The starting design is an antibody Fv whose heavy and light loops sit against a largely helical face of bacterial ribosome-associated translation inhibitor RaiA. All structures and binding outcomes here are computed predictions, not assay results.

Target sequence: MEVLIEGKDFIITDDVRNHINEKLSKLSFAEDKVTKIHFFISTTPISTTLCEIDVFVDHTKVFAQHEHNDWKIAITDAINKAHDLIIKERKKKKTSKLREARKKRQ

Starting design: VH: QVQLVQSGAEVKKPGSSVKVSCEASGVTLSNRGVSWVRQAPGQGLEWMGGIIASFGVINYAQKFQGRVTITADGLTSTVYMELSRLRSEDTAVYFCARNAGAGGFAFLRFGIWGQGTMVTVSA VL: DIQMTQSPSSLSASVGDRVTITCRASQSITYNLNWYQQKPGKAPSLLIFSADDLQSGVPSRFSGSGSGTDFTLTISSLQPEDFATYYCQQGYDVPATFGQGTKVEIK

The predicted pose of the binder on its target:
Amino acid sequence: MEVLIEGKDFIITDDVRNHINEKLSKLSFAEDKVTKIHFFISTTPISTTLCEIDVFVDHTKVFAQHEHNDWKIAITDAINKAHDLIIKERKKKKTSKLREARKKRQ
Amino acid sequence: QVQLVQSGAEVKKPGSSVKVSCEASGVTLSNRGVSWVRQAPGQGLEWMGGIIASFGVINYAQKFQGRVTITADGLTSTVYMELSRLRSEDTAVYFCARNAGAGGFAFLRFGIWGQGTMVTVSA
Amino acid sequence: DIQMTQSPSSLSASVGDRVTITCRASQSITYNLNWYQQKPGKAPSLLIFSADDLQSGVPSRFSGSGSGTDFTLTISSLQPEDFATYYCQQGYDVPATFGQGTKVEIK
Repeated sequence: MEVLIEGKDFIITDDVRNHINEKLSKLSFAEDKVTKIHFFISTTPISTTLCEIDVFVDHTKVFAQHEHNDWKIAITDAINKAHDLIIKERKKKKTSKLREARKKRQ
Repeated sequence: QVQLVQSGAEVKKPGSSVKVSCEASGVTLSNRGVSWVRQAPGQGLEWMGGIIASFGVINYAQKFQGRVTITADGLTSTVYMELSRLRSEDTAVYFCARNAGAGGFAFLRFGIWGQGTMVTVSA
Repeated sequence: DIQMTQSPSSLSASVGDRVTITCRASQSITYNLNWYQQKPGKAPSLLIFSADDLQSGVPSRFSGSGSGTDFTLTISSLQPEDFATYYCQQGYDVPATFGQGTKVEIK
């Protein structure tokens, strides 16, 4: 799994990297399925922080974002949304494997 | 085959510090997280903190903040954990473990462990 | 911090028995639950990760289940080498936290 972090009008400091690493821990269950995560973090014209996340899961991409005046919350809530989308993808895959296994028995 | 080999057992007095090393054989740890987990005699496991050396990422459990320092040698595959102001309740086996994850990020899953280092703190 | 509670704290069992150990998290950790085996004088060894994924080289008699707050480790037919202490551990949020352990002893 590869993680890229880019900033636009937002400086990616060590504190930002540490916060992302801490909050990204909840995605560990998906490590074998996620090939890339791309963070794009920007300061908006109204001085809020926008965190956008592309997660490449198997052969699909899920997208999550969150905007907040506190950069920690913007990043945390974007990660939480990405996490929820990845959980949904995991449930779909489990259902498909069960259907395929039943078909092969018949 | 990755192995983690730790430095030997230590006996320390209260108020002193201990520095334990953890060296990977066969590969570098530069892009991989390394965590420190301790176990007091007859007790459970306690995560202390971790590092991803090449990315300057360091996290400490709040309980150990201010007493623990985790460092790495950038050219080798060695990580160090130093615990200061030792007390008798710091008597434990200290393990290093390699986190799952790569590319500058570490997950809290520990698939490869060092053999452990016994640290005894007694007057 | 997320608190992990295991049950039972210890159990006695015979070779061939089915053993079940439970683990409860103080909040939802989704699937971010790992199980470790530890024998006396040794480091922990990862058995199961992500609630139900078997680590490479671990015998198929070990299985895990659960999500959210409630998780189970099952040993379908206990073998002599399985007498050990078992720990659950959440990997959802920093700091990583472990259950207090379950000692499985020979009856």

Binder residues carry H: (heavy) or L: (light) and are numbered sequentially along each chain; unprefixed residues are the target's. In CDR-H3, H:Phe105 and H:Phe107 cover a hydrophobic patch around Leu24, while H:Arg109 forms a salt bridge with Glu31. The light chain gathers around Lys26 and Phe29, with L:Asp52 pairing with Arg90 and Lys94. This Fv is the first working design, which changes only when a variant improves on it.

## Design 1

Q: What follows from H: phenylalanine 105 to leucine and H: arginine 109 to leucine, both in CDR-H3?

A: Predicted affinity falls sharply. The ring lay against Val3, Ile5, Ile20, Asn21 and Leu24, and the arginine bonded to Glu31 and the Ser28 backbone. No reliable pose emerges. Leucine is smaller than one and lacks the other's charge, so either replacement could be responsible.

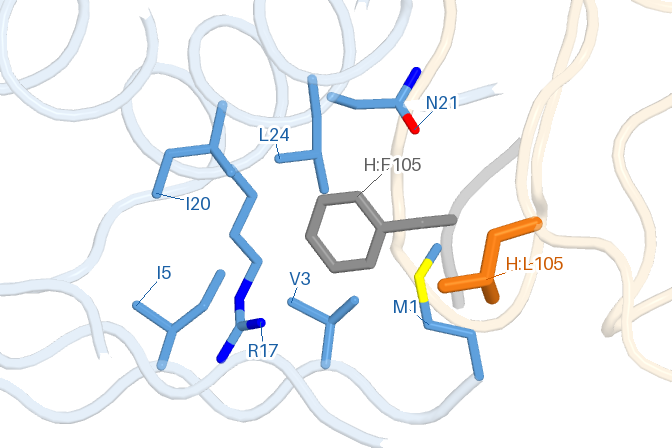
H: phenylalanine 105 to leucine, overlaid on the earlier pose near Val3, Ile5 and Leu24, with the old side chain gray, the new orange and target residues blue. Here and below, any dashes link polar atoms that lie close in one sampled model; the text goes by what most predictions agree on, which may be fewer bonds.

## Design 2

Q: How do H: alanine 102 to proline and H: phenylalanine 107 to tyrosine fare in CDR-H3?

A: The calculation strongly disfavors them. The alanine only grazed Met1, whereas the ring nestled among residues including Met1, Leu24 and Leu27. The variant cannot be placed confidently; proline may distort the loop, or the added hydroxyl may suit this greasy patch poorly.

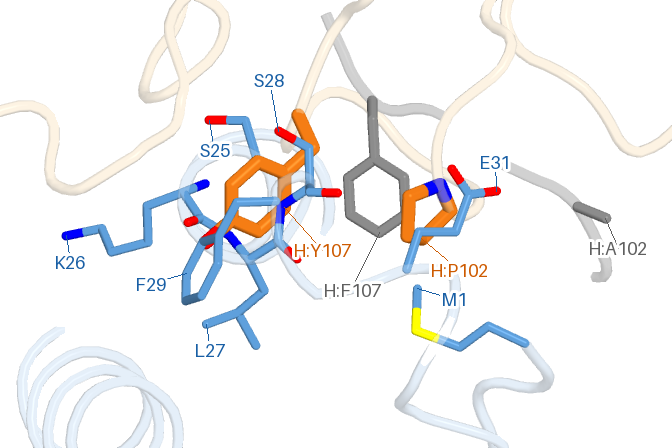
H: alanine 102 to proline and H: phenylalanine 107 to tyrosine, overlaid near Met1, Leu27 and Glu31.

## Design 3

Q: What about H: phenylalanine 55 to leucine with H: isoleucine 58 to proline, in CDR-H2?

A: Predicted affinity is essentially unchanged, and neither is kept. Leucine rests on Arg17 and Asn21, where phenylalanine merely brushed Arg17, while proline gives up a faint touch on Asn18. H:Val57 and H:Phe107 lose some packing, perhaps cancelling the gain.

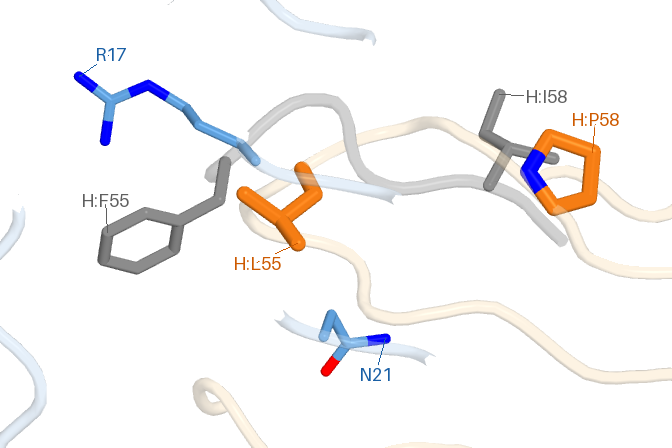
H: phenylalanine 55 to leucine and H: isoleucine 58 to proline, with Arg17 and Asn21.

## Design 4

Q: What comes of L: asparagine 32 to tryptophan (CDR-L1) and L: glycine 91 to aspartate (CDR-L3)?

A: The design is predicted to bind far more weakly. The asparagine hydrogen-bonded to Ser28 and the backbones of Lys26 and Phe29, with the glycine skimming the same stretch. There is no dependable pose, but bulk or buried charge could disrupt this network.

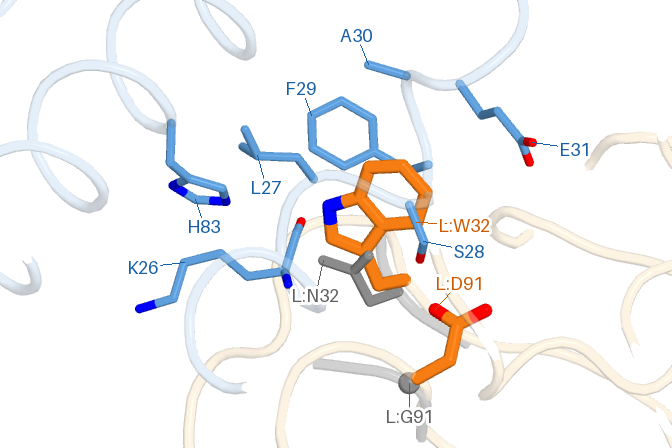
L: asparagine 32 to tryptophan and L: glycine 91 to aspartate, overlaid near Lys26, Ser28 and Phe29.

## Design 5

Q: How does L: asparagine 32 to tyrosine fare alone?

A: Predicted affinity is much lower, with no settled pose. Changing this position is thus enough to do the damage. Like tryptophan, tyrosine probably cannot fit where the compact amide bonds to the target's backbone.

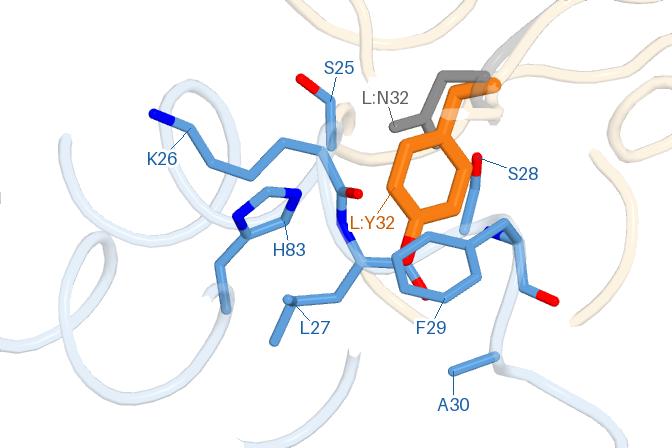
L: asparagine 32 to tyrosine, overlaid near Lys26, Ser28 and Phe29.

## Design 6

Q: What follows from H: asparagine 59 to histidine (CDR-H2) and H: glycine 103 to serine (CDR-H3)?

A: Predicted affinity rises, and both enter the working design. The old residues made only glancing contact. Histidine now lies against Asn18 and Glu22 and hydrogen-bonds to Asn21, while serine meets Met1 and bonds to Glu31 through both backbone and hydroxyl.

Nearby, H:Asn99 gains a bond to Glu31 and H:Arg109 a salt bridge with Asp32, although H:Gly101 and H:Ala106 lose backbone bonds and H:Phe105 leaves Ile5. The new polar contacts plausibly outweigh these losses, but neither replacement can be credited alone.

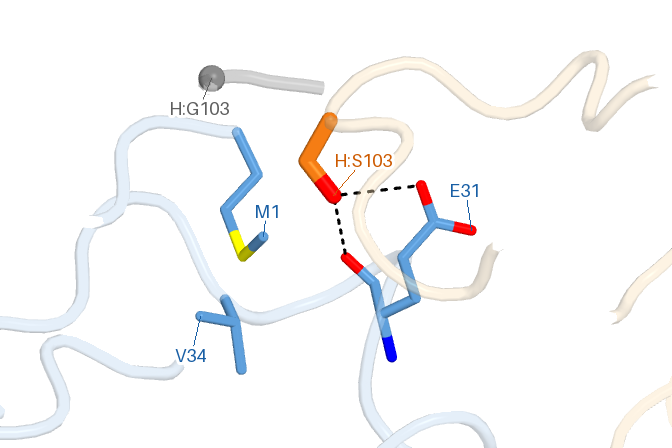
H: glycine 103 to serine in the new pose, with Met1, Glu31 and Val34.

## Design 7

Q: What happens with H: arginine 32 to proline (CDR-H1) and L: tyrosine 92 to phenylalanine (CDR-L3)?

A: Predicted affinity falls steeply, leaving no trustworthy pose. The arginine had no lasting target contact, and phenylalanine could in principle keep the tyrosine's packing and backbone bond with Lys26. The contacts do not explain this result.

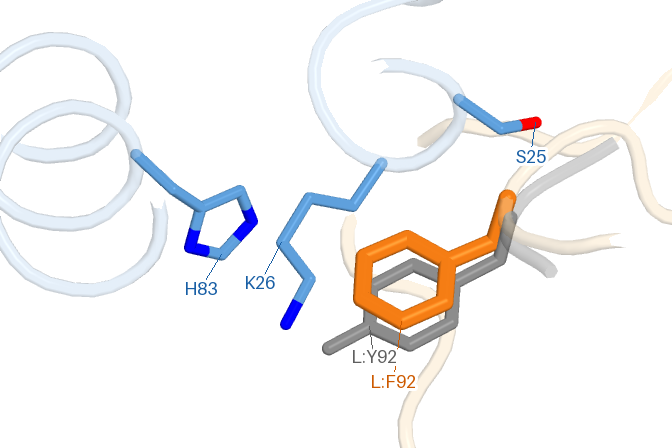
L: tyrosine 92 to phenylalanine, overlaid near Ser25, Lys26 and His83.

## Design 8

Q: What about H: serine 103 to glycine with H: alanine 106 to threonine, in CDR-H3?

A: The pair is heavily disfavored by the calculation. The serine's bonds to Glu31 vanish, as does the alanine's packing against Ser28 and Glu31, and neither new residue holds a contact. The binder shifts, losing light-chain bonds to His83 and Arg90. The missing hydroxyl or threonine's branching might unseat the loop.

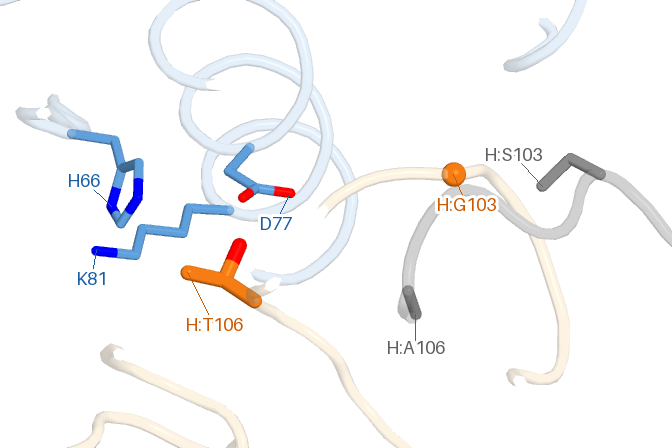
H: serine 103 to glycine and H: alanine 106 to threonine in the new pose, with His66, Asp77 and Lys81.

## Design 9

Q: How do H: asparagine 99 to phenylalanine (CDR-H3) and L: tyrosine 31 to isoleucine (CDR-L1) fare?

A: Predicted affinity is far lower, and the pose is uncertain. Phenylalanine cannot reproduce the asparagine's hydrogen bond to Glu31, and isoleucine lacks the broad ring that lay against Phe29, Ile87 and Arg90. Either loss could matter.

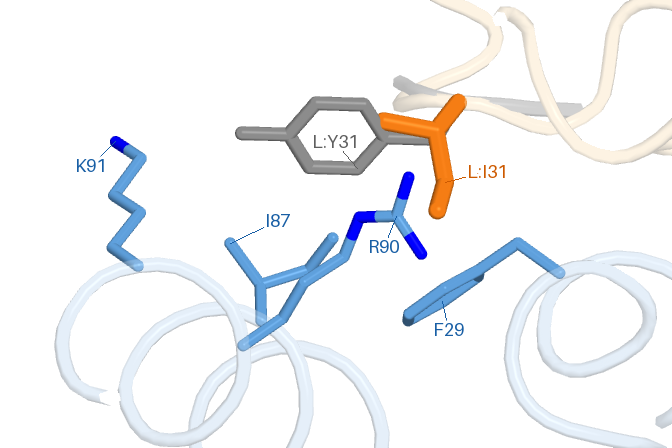
L: tyrosine 31 to isoleucine, overlaid near Phe29, Ile87 and Arg90.

## Design 10

Q: What if H: asparagine 99 to methionine accompanies L: tyrosine 31 to isoleucine?

A: This design is also predicted to bind much more weakly, without a reliable pose. Methionine is flexible but offers Glu31 no hydrogen-bond donor. Since both designs share the isoleucine, the effect of H: position 99 remains unresolved.

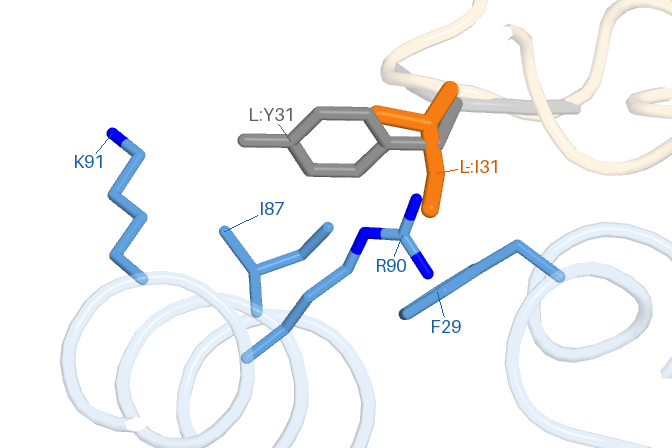
L: tyrosine 31 to isoleucine, overlaid beside Phe29, Ile87, Arg90 and Lys91.

## Design 11

Q: What comes of H: glycine 101 to arginine and H: alanine 106 to glycine, in CDR-H3?

A: Predicted affinity falls a long way. H:Gly101 lay at the fringe of Glu31 and Asp32, where arginine would match the charge but may lack room. Removing the alanine's methyl could also cost packing on Ser28 and Glu31. No firm pose distinguishes these possibilities.

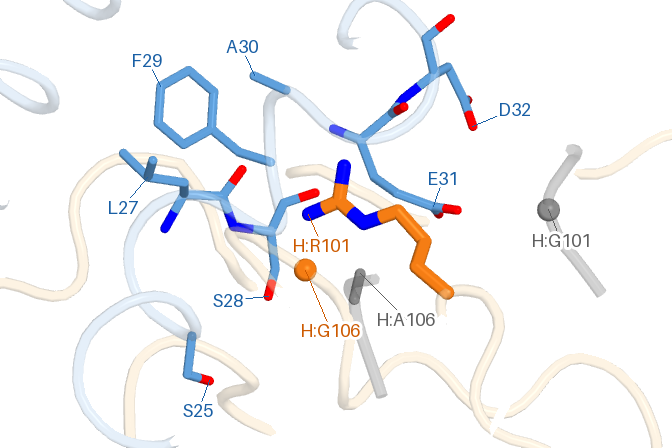
H: glycine 101 to arginine and H: alanine 106 to glycine, overlaid near Ser28, Glu31 and Asp32.

## Design 12

Q: What does H: phenylalanine 105 to tyrosine do in CDR-H3?

A: The calculation strongly disfavors it and finds no convincing pose. In the working design, this ring contacts Met1, Leu27 and Glu31. The only addition is a hydroxyl, suggesting a snug site that tolerates extra length or polarity poorly.

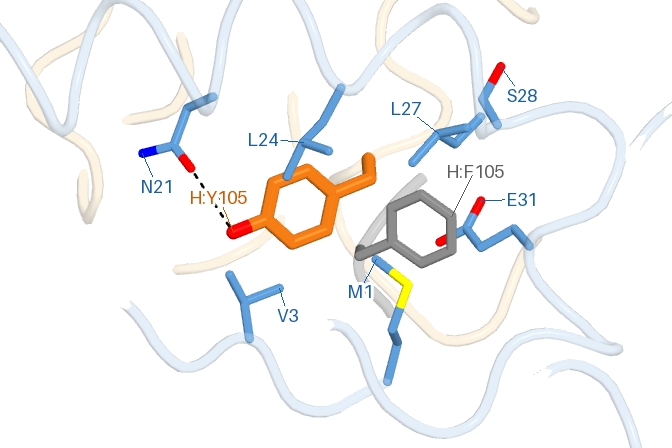
H: phenylalanine 105 to tyrosine, with Met1, Leu24, Leu27 and Glu31.

## Design 13

Q: What happens with H: glycine 56 to arginine (CDR-H2) and H: alanine 106 to asparagine (CDR-H3)?

A: The variant is predicted to bind more tightly and becomes the working design. Where glycine only brushed Asn18, arginine reaches Asp14 for a salt bridge. Asparagine keeps the alanine's contact with Glu31 and adds a hydrogen bond to it. H:Ala102 gains backbone bonds to Met1 and Glu31, while L:Thr30 loses its bond to His83. Both replacements complement acidic residues, so either may contribute.

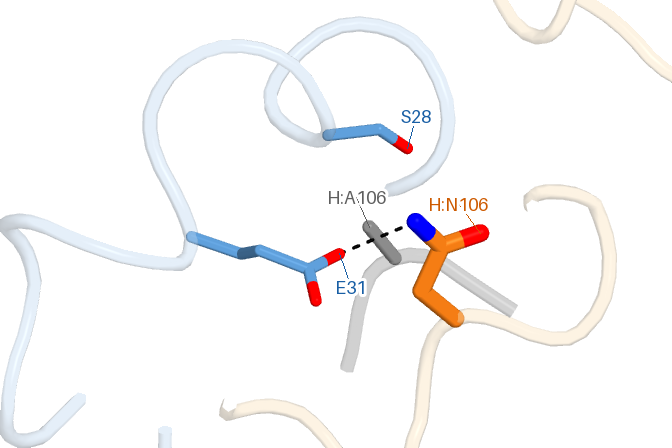
H: alanine 106 to asparagine, with Ser28 and Glu31.

## Design 14

Q: How does L: glycine 91 to threonine fare in CDR-L3?

A: Predicted affinity is higher, and the replacement is kept. Glycine scarcely reached Ser25 and Ser28; threonine makes backbone hydrogen bonds to both, and its hydroxyl bonds to Ser28. H:Phe55 also settles onto Val3 and Asn21, though H:Ala102 loses its new bonds. A small, neutral polar group seems to suit this spot. The earlier aspartate was charged, but its accompanying tryptophan clouds the comparison.

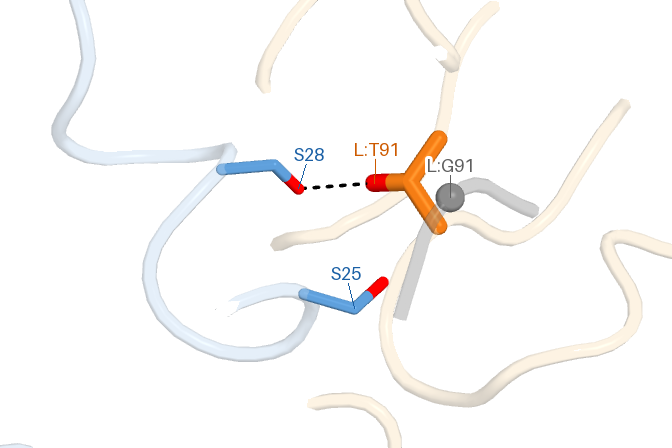
L: glycine 91 to threonine, with Ser25 and Ser28.

## Design 15

Q: What follows from H: asparagine 99 to histidine (CDR-H3) and L: tyrosine 92 to leucine (CDR-L3)?

A: Predicted affinity is much lower, with no secure pose. Histidine may miss the geometry of the asparagine's bond to Glu31, and leucine may cover Lys26 less well than a flat ring does.

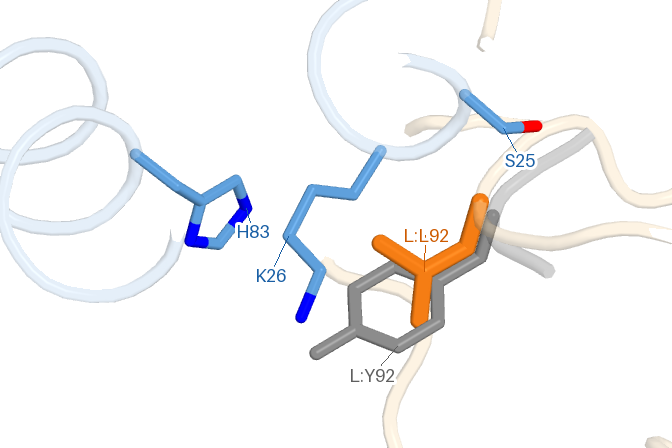
L: tyrosine 92 to leucine, overlaid near Ser25, Lys26 and His83.

## Design 16

Q: What does H: glycine 101 to aspartate do in CDR-H3?

A: Predicted affinity falls sharply, and the binder cannot be placed reliably. The glycine sits just beside Glu31, which could repel aspartate. Since the design with arginine here also fared badly, limited space or a need for glycine's flexibility may be the broader explanation.

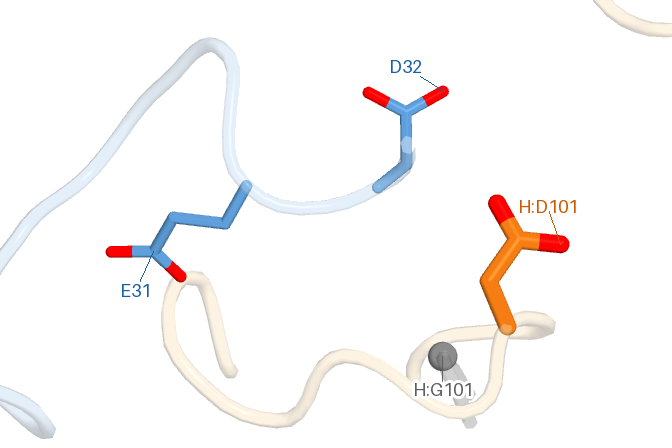
H: glycine 101 to aspartate, with Glu31 and Asp32.

## Design 17

Q: What about H: arginine 56 to glycine (CDR-H2) with L: serine 50 to arginine (CDR-L2)?

A: The calculation heavily disfavors the pair, yielding no dependable pose. Glycine cannot form the Asp14 salt bridge, and a long arginine may crowd the place where serine touched Phe29 and bonded to its backbone.

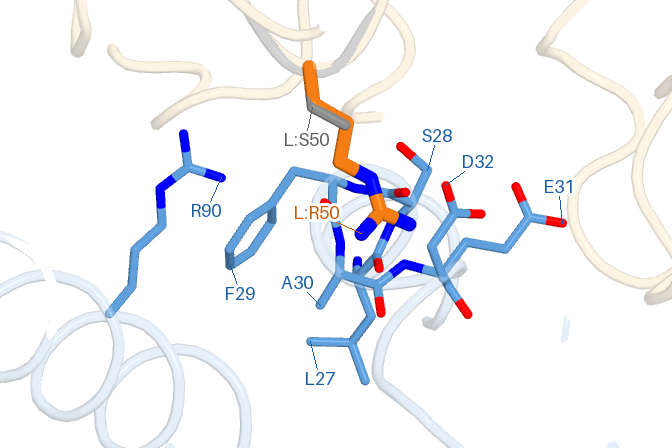
L: serine 50 to arginine, overlaid near Phe29, Asp32 and Arg90.

## What the predictions favor

Design 14 is best overall, with predicted affinity far higher than at the start. It carries the new residues H:Arg56, H:His59, H:Ser103, H:Asn106 and L:Thr91.

Final design: VH: QVQLVQSGAEVKKPGSSVKVSCEASGVTLSNRGVSWVRQAPGQGLEWMGGIIASFRVIHYAQKFQGRVTITADGLTSTVYMELSRLRSEDTAVYFCARNAGASGFNFLRFGIWGQGTMVTVSA VL: DIQMTQSPSSLSASVGDRVTITCRASQSITYNLNWYQQKPGKAPSLLIFSADDLQSGVPSRFSGSGSGTDFTLTISSLQPEDFATYYCQQTYDVPATFGQGTKVEIK

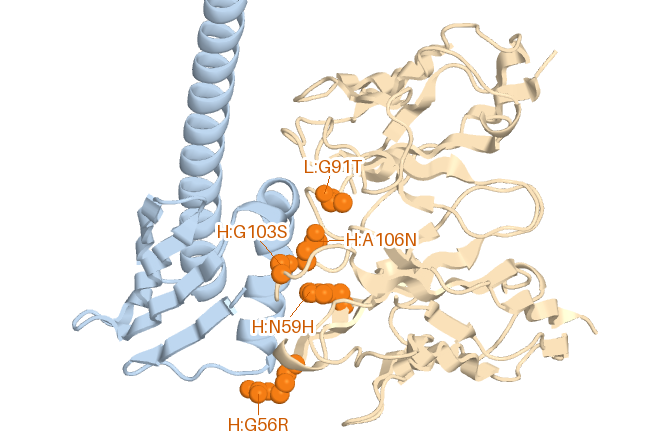
The final complex, with the target pale blue, the binder pale orange and side chains that differ from the start as orange spheres.

On the heavy chain, the predictions favor a nonpolar ring, H:Phe105, on the patch around Val3, Leu24 and Leu27. They surround Glu31 with compact hydrogen-bond donors (H:Asn99, H:Ser103 and H:Asn106), with H:Arg109 bridging Glu31 and Asp32. CDR-H2 supplies positive H:Arg56 for Asp14 and polar H:His59 for Asn21.

On the light chain, they favor small polar residues along Ser25 to Phe29 (L:Asn32, L:Ser50 and L:Thr91), flanked by the rings of L:Tyr31 and L:Tyr92.

Single replacements argue most clearly against tyrosine in place of L:Asn32 or H:Phe105, and aspartate in place of H:Gly101. Paired replacements suggest, less certainly, avoiding aliphatic substitutes for the rings of H:Phe105, L:Tyr31 and L:Tyr92, or the removal of Glu31's polar partners.